# Shaping a minibinder against an HK97 gp10 family phage protein

The starting design is an 86-residue minibinder that lays three helices against its target, an HK97 gp10 family phage protein from Actinomycetota.

Starting design: RRRRRRFRRLIREYMNQLRSRLNRIVEMLESGEDKEEIRREAYELRPFSQQFQYEERRYGGSDDEEMDDFFDYFEEMIEDILELID

Target: MSNERSQREQDARRRLDMVAAAARNESAAAQVLVDEFVAEAKRRGLRPEPLQAVLLNGTRVKSDQEGWYLNSRRTLAIAPDGRFFQLLATGSFLTRFTGVRLHPSPPPIEVGRGGRDGETGDLKDFLARTLDEYSRRQA

Below, target residues are always labelled as such; all others belong to the binder. Helix 1 runs from the loops around target Leu56 and Arg73 to a helix bearing target Leu16, Val19 and Ala20. Helix 2 rests Phe48 and Gln51 on target loops, while helix 3 sets Met77, Ile81 and Leu84 around target Leu16.

Every structure and binding outcome here comes from computational prediction, not measurement. Each mutant is compared with its parent, the best design so far, and only beneficial mutants are carried forward.

## Mutant 1

What does p.Ser20Glu, in helix 1, do to binding?

Predicted affinity decreases. Ser20 hydrogen-bonds to the backbone of target Pro106, and the longer, charged glutamate may fit poorly beside that loop. The mutant cannot be placed reliably on the target, so its contacts are unknown.

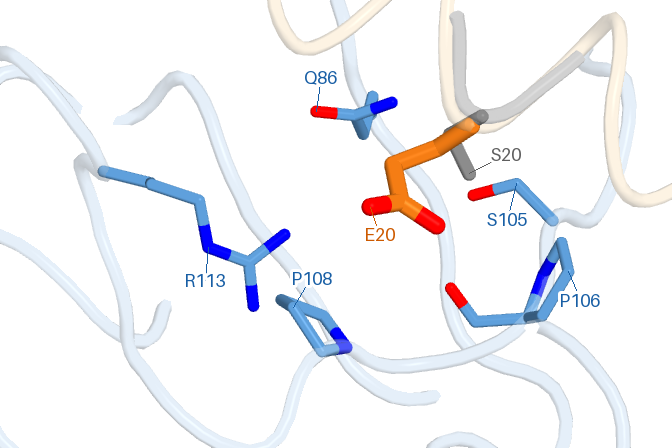
The p.Ser20Glu site, with the old side chain gray, the new one orange, and target residues, including Gln86 and Pro106, blue. Each close-up shows one of several predicted models, with close polar atoms joined by dashes; some don't hold up in repeat predictions, and the text doesn't count them.

## Mutant 2

How does the larger side chain of p.Val26Tyr fare in helix 1?

It is predicted to be deleterious. Tyrosine meets the same target residues as valine, Leu16, Val19 and Ala20, but Glu30 loses target Ala20 and Gln17 loses a hydrogen bond to target Gln86. The ring may be too bulky for closely packed helices.

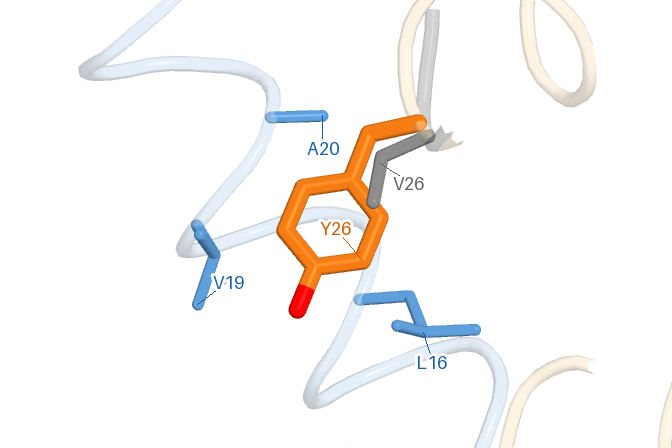
The replacement p.Val26Tyr beside target Leu16, Val19 and Ala20.

## Mutant 3

What follows when p.Arg9Ile removes a positive charge from helix 1?

The replacement is predicted to be neutral. Arg9 makes a backbone hydrogen bond to target Arg73 but also brings two positive charges together. Isoleucine only grazes target Arg73 and Asp117, so the lost bond and the relieved repulsion may cancel.

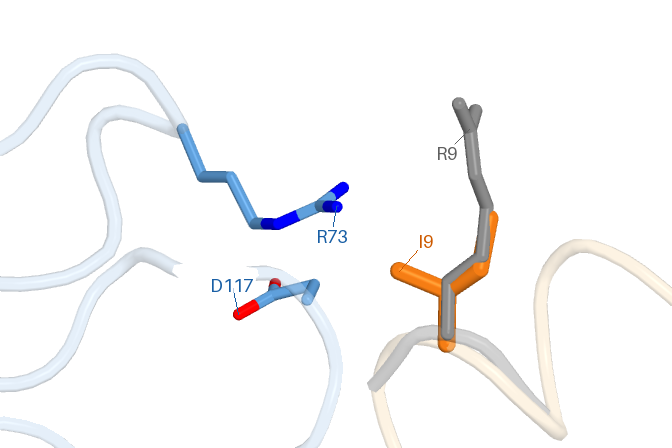
Target Arg73 and Asp117 near p.Arg9Ile.

## Mutant 4

Does shortening a helix 1 acid with p.Glu27Asp matter?

Predicted affinity stays about the same. A hydrogen bond to target Ser27 gives way to a salt bridge with target Arg24. Possibly offsetting this, Glu30 approaches the like-charged target Asp17, and Gln17 loses its hydrogen bond to target Gln86.

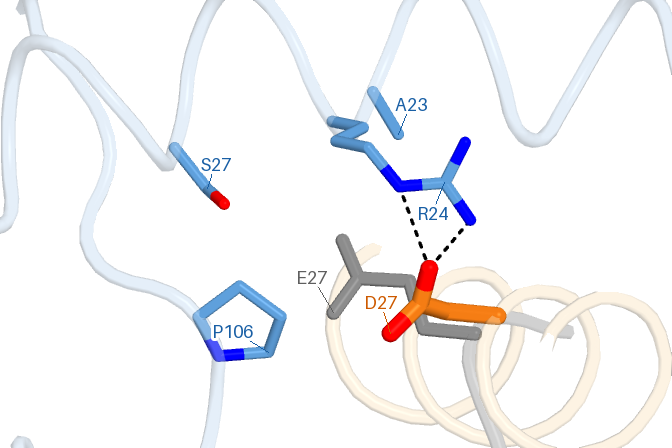
A view of p.Glu27Asp with target Arg24 and Ser27.

## Mutant 5

What is the joint effect of p.Asn23Tyr in helix 1 and p.Glu41Leu in helix 2?

The pair is expected to reduce affinity. Tyr23 keeps asparagine's contact with target Ala23 and adds target Val19, while Leu41 merely touches target His103, to which glutamate hydrogen-bonds. Arg21, Glu30 and Gln51 also lose packing. This mutant cannot separate the two replacements.

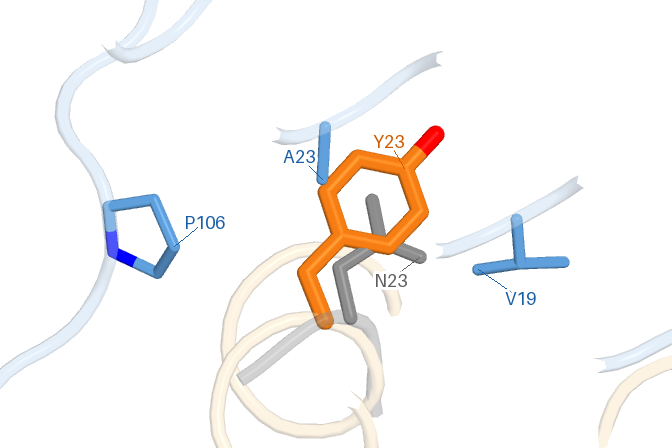
The p.Asn23Tyr site with target Val19 and Ala23.

## Mutant 6

How does the design respond to p.Glu13Ile in helix 1?

Predicted affinity decreases sharply. Glu13 forms a salt bridge with target Arg73 and a hydrogen bond with target Thr75, and isoleucine can supply neither. No dependable bound arrangement emerges, which suggests that these polar contacts anchor the helix.

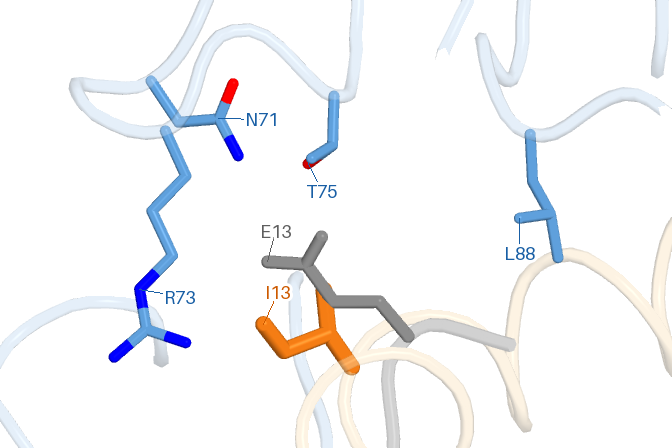
Target Arg73, Thr75 and Leu88 around p.Glu13Ile.

## Mutant 7

What happens when helix 1 takes both p.Arg9Lys and p.Val26Gln?

The combination is predicted to be deleterious, and its placement is too uncertain to describe. Lysine preserves the charge that the parent holds near target Arg73, whereas glutamine is polar where valine fits a hydrophobic patch. The latter is a plausible cause, but neither replacement is isolated.

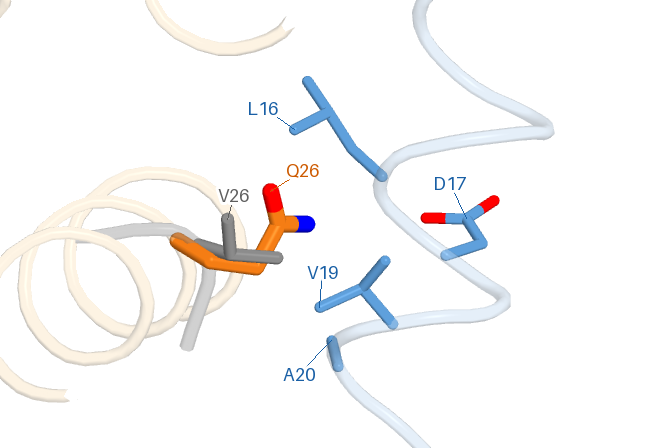
The replacement p.Val26Gln with target Leu16, Val19 and Ala20.

## Mutant 8

Which way does p.Arg24Gln, in helix 1, move binding?

Predicted affinity increases, and this mutant becomes the parent. Arginine rests against target Pro106; glutamine keeps that contact, adds target Ser105 and hydrogen-bonds to the backbone of target Pro104. Glu27 also gains target Ala20. These gains apparently outweigh losses elsewhere, including hydrogen bonds from Gln17 and Ser20.

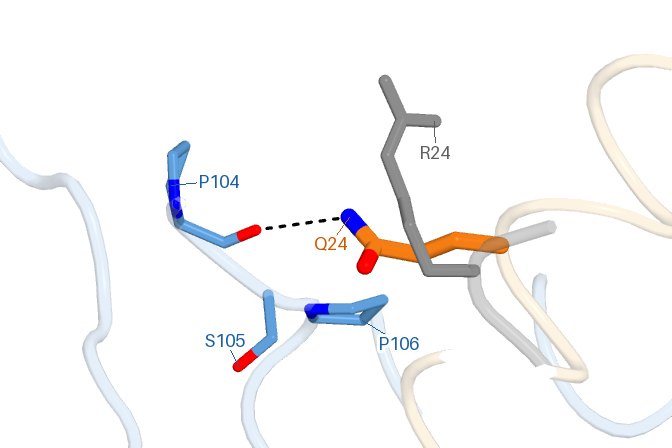
A view of p.Arg24Gln with target Pro104, Ser105 and Pro106.

## Mutant 9

In helix 3, what comes of turning an acid into an amide with p.Glu83Gln?

The change is predicted to be neutral. In this parent, Glu83 forms a salt bridge with target Arg8 but lies near the negative target Glu9. Glutamine only brushes target Arg8, so it probably gives up an attraction and a repulsion together.

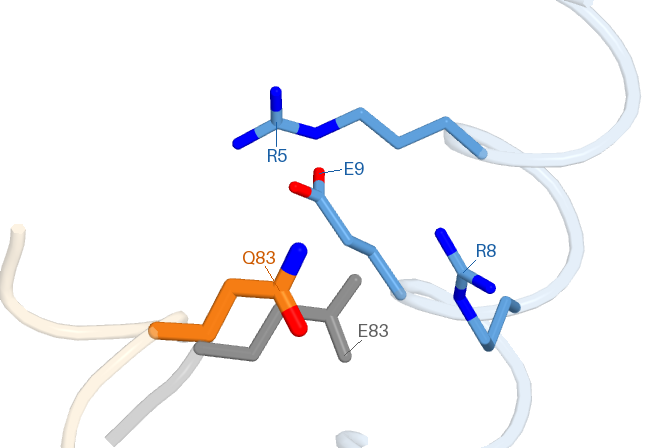
Target Arg5, Arg8 and Glu9 near p.Glu83Gln.

## Mutant 10

What about an aromatic ring at the same position, p.Glu83Phe?

It is expected to enhance affinity and is carried forward. Phenylalanine gives up the salt bridge but lies against target Arg5, Arg8 and Glu9, whose side chains offer nonpolar stems beneath their charged tips. Glu76 also gains a salt bridge with target Arg15. Since removing the charge alone changes little, the added packing is the likelier explanation.

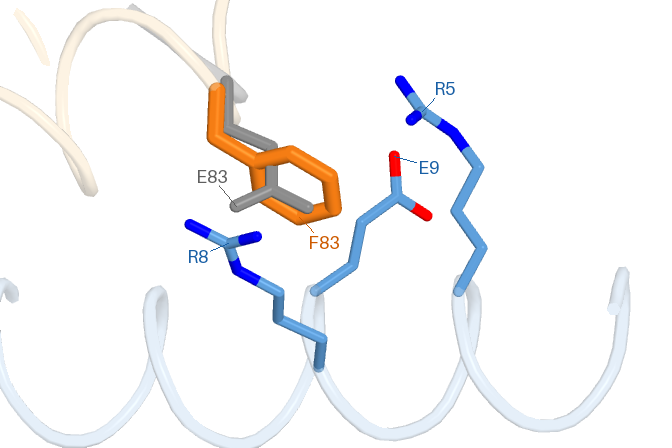
The p.Glu83Phe site with target Arg5, Arg8 and Glu9.

## Mutant 11

How does a charge reversal in helix 1, p.Glu13Arg, turn out?

It is predicted to be strongly deleterious. Arginine finds a salt bridge with target Asp117, but loses the hydrogen bond to target Thr75 and faces target Arg73 with a like charge. Together with the isoleucine result, this points to a specific need for glutamate's interactions.

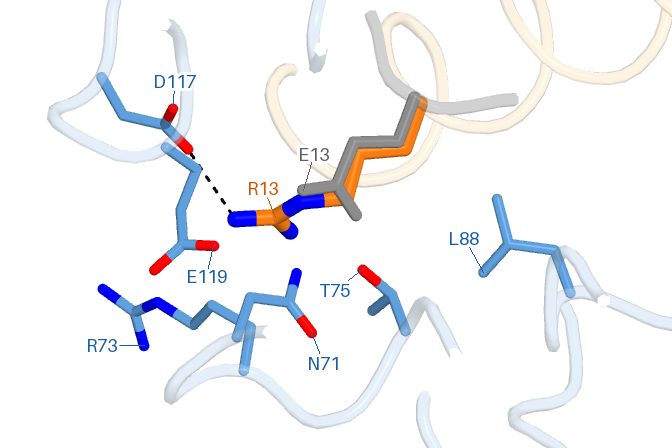
Target Arg73, Thr75 and Asp117 around p.Glu13Arg.

## Mutant 12

What does p.Asn23Tyr do in helix 1 on its own?

Predicted affinity decreases. The ring again extends the contact with target Ala23 to target Val19, while Glu27 leaves target Ala20 for a salt bridge with target Arg24. These contacts do not clearly explain the loss.

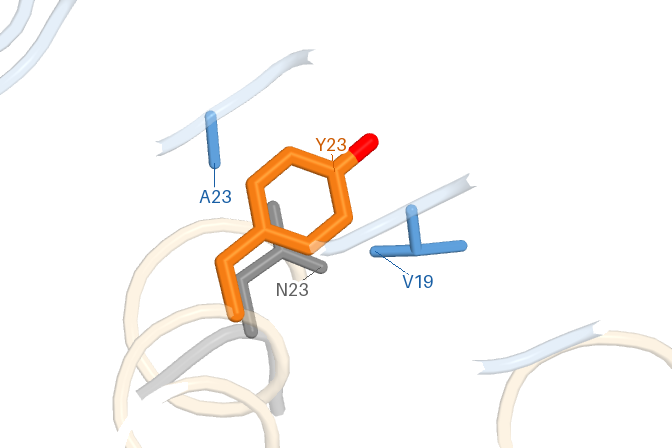
The replacement p.Asn23Tyr beside target Val19 and Ala23.

## Mutant 13

How does p.Gln24Trp, in helix 1, compare with the parent?

It is expected to reduce affinity. Tryptophan covers target Pro104, Ser105 and Pro106 but lacks glutamine's hydrogen bond to the loop backbone. Glu27 loses target Ala20, though Arg21, Phe48 and Ile81 gain packing. A well-placed hydrogen bond seems to matter more here than extra surface.

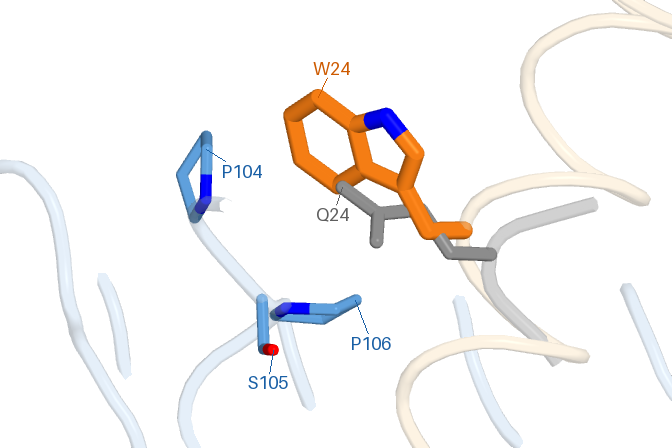
A view of p.Gln24Trp with target Pro104, Ser105 and Pro106.

## Mutant 14

What is the effect of a short acid in helix 1, p.Ser20Asp?

The replacement is predicted to be deleterious. Ser20 now only skims target Gln86, Ser105 and Pro106. Aspartate gains a hydrogen bond to target Gln86, while Glu27 loses target Ala20. With both acids faring poorly, the cost may lie in partly shielding a negative charge from water.

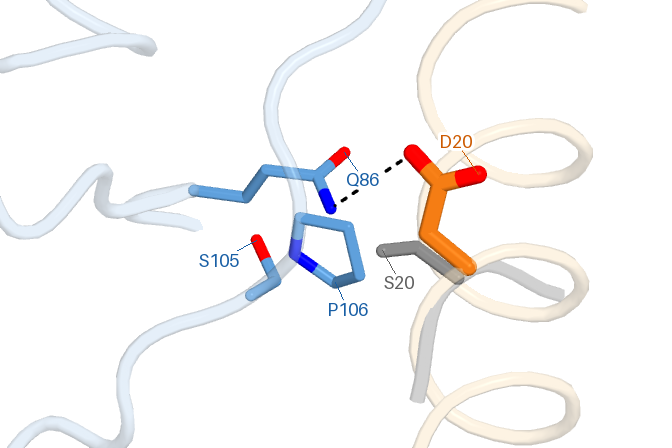
Target Gln86, Ser105 and Pro106 near p.Ser20Asp.

## Mutant 15

What results from combining p.Gln51His in helix 2 with p.Met77Asp in helix 3?

Predicted affinity decreases. His51 keeps target Leu56 but loses target Thr90. Met77 lies across target Arg15, Leu16 and Val19; aspartate forms a salt bridge with the arginine and keeps the leucine, but misses the valine. Leu84 also loses target Leu16. Thinner hydrophobic packing could be responsible, although neither replacement can be singled out.

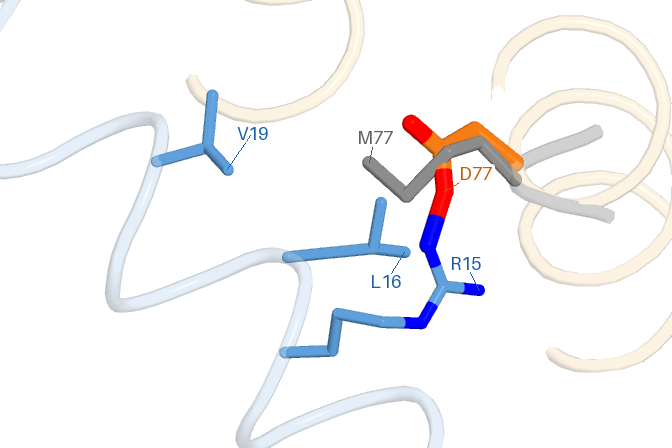
The p.Met77Asp site with target Arg15, Leu16 and Val19.

## Mutant 16

How does binding respond when p.Leu29Glu adds a charge late in helix 1?

The replacement is predicted to be beneficial and joins the parent. Leucine hardly reaches target Arg13 and Leu16, whereas glutamate forms a salt bridge with that arginine. Ile81 also gains target Leu16. The benefit probably comes from exchanging an underused hydrophobic group for a complementary charge.

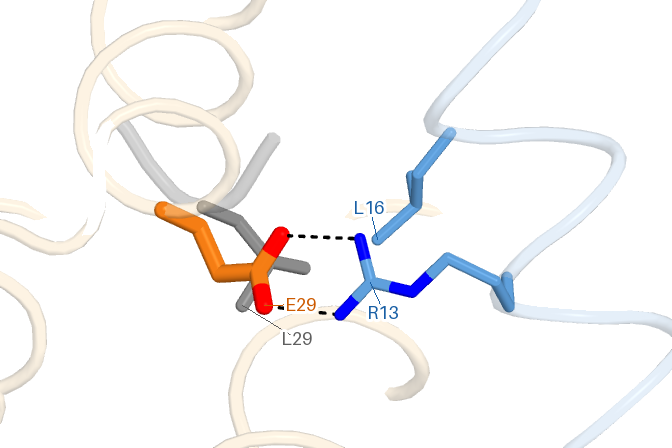
The replacement p.Leu29Glu beside target Arg13 and Leu16.

## Mutant 17

Does a smaller side chain near the end of helix 3, p.Leu84Val, make a difference?

Predicted affinity is essentially unchanged, so leucine stays. Leucine contacts target Glu9, Ala12, Arg13 and Leu16. Valine keeps the last two and adds a backbone hydrogen bond to target Arg13, which may compensate for its shorter reach.

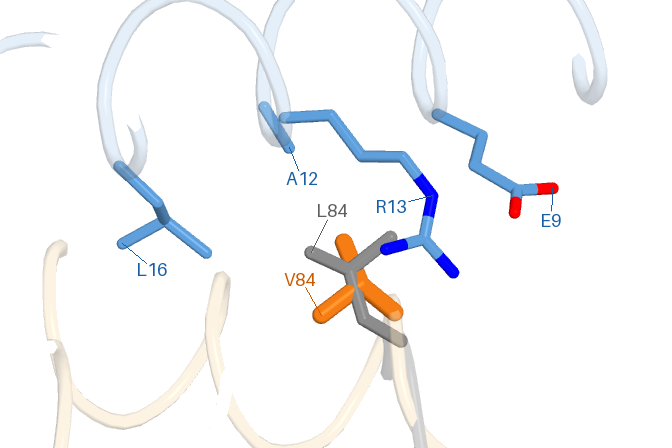
Target Glu9, Ala12, Arg13 and Leu16 around p.Leu84Val.

## Mutant 18

What follows from p.Glu29Met in helix 1?

It is expected to reduce affinity greatly. Methionine touches target Leu16 but forfeits the salt bridge with target Arg13. Nearby, Val26 loses target Val19 and Glu27 loses target Ala20. Both methionine and leucine trail glutamate, suggesting that charge pairing is what counts here.

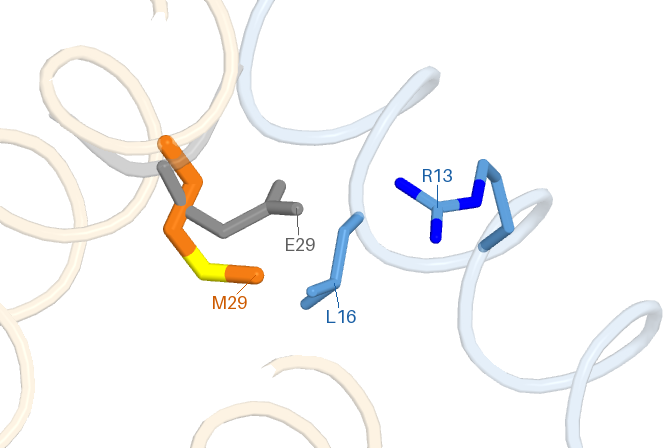
A view of p.Glu29Met with target Arg13 and Leu16.

## Mutant 19

How do p.Arg6Phe and p.Glu30Ser, at opposite ends of helix 1, fare together?

Predicted affinity increases, and both are kept. Arg6 makes only glancing contact with target Asn57 and Gly58; phenylalanine settles against both and against target Val54. Ser30 gives up glutamate's contact with target Ala20 and salt bridge with target Arg24, but turns a likely repulsion from target Asp17 into a hydrogen bond. Either replacement, or both, could account for the gain.

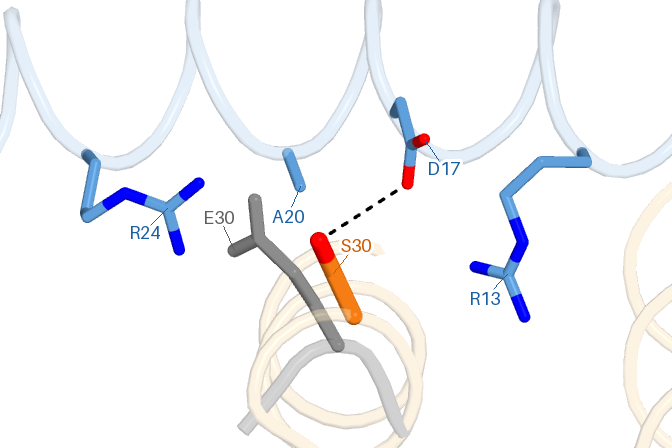
The p.Glu30Ser site with target Asp17, Ala20 and Arg24.

## The resulting design

Mutant 19 is the best design overall, with predicted binding far better than at the start. It carries p.Arg6Phe, p.Arg24Gln, p.Leu29Glu, p.Glu30Ser and p.Glu83Phe.

Final sequence: RRRRRFFRRLIREYMNQLRSRLNQIVEMESSGEDKEEIRREAYELRPFSQQFQYEERRYGGSDDEEMDDFFDYFEEMIEDILFLID

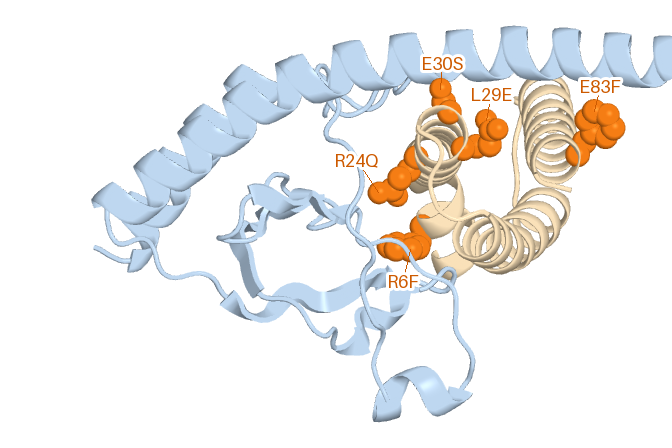
The final complex, with the target pale blue, the binder pale orange, and side chains that differ from the start as orange spheres.

## What this target wants

Above all, the predictions favor glutamates at binder positions 13 and 29, paired with target Arg73 and Arg13 respectively. Around target Leu16 and Val19, they favor hydrophobic packing, supplied by a compact Val26 together with Met77, Ile81 and either leucine or valine at 84.

They also favor glutamine at 24, bonding to the backbone of target Pro104, and phenylalanine at 83, lying along charged target side chains. Phenylalanine at 6 and serine at 30 are supported only as a pair. Positions 9 and 27 tolerate isoleucine and aspartate respectively.

The predictions argue against hydrophobic residues at 13 or 29, a positive charge at 13, acids at 20, and large aromatics at 23, 24 or 26. Polar residues at 26 and 77 also look unfavorable, though that evidence comes only from double mutants.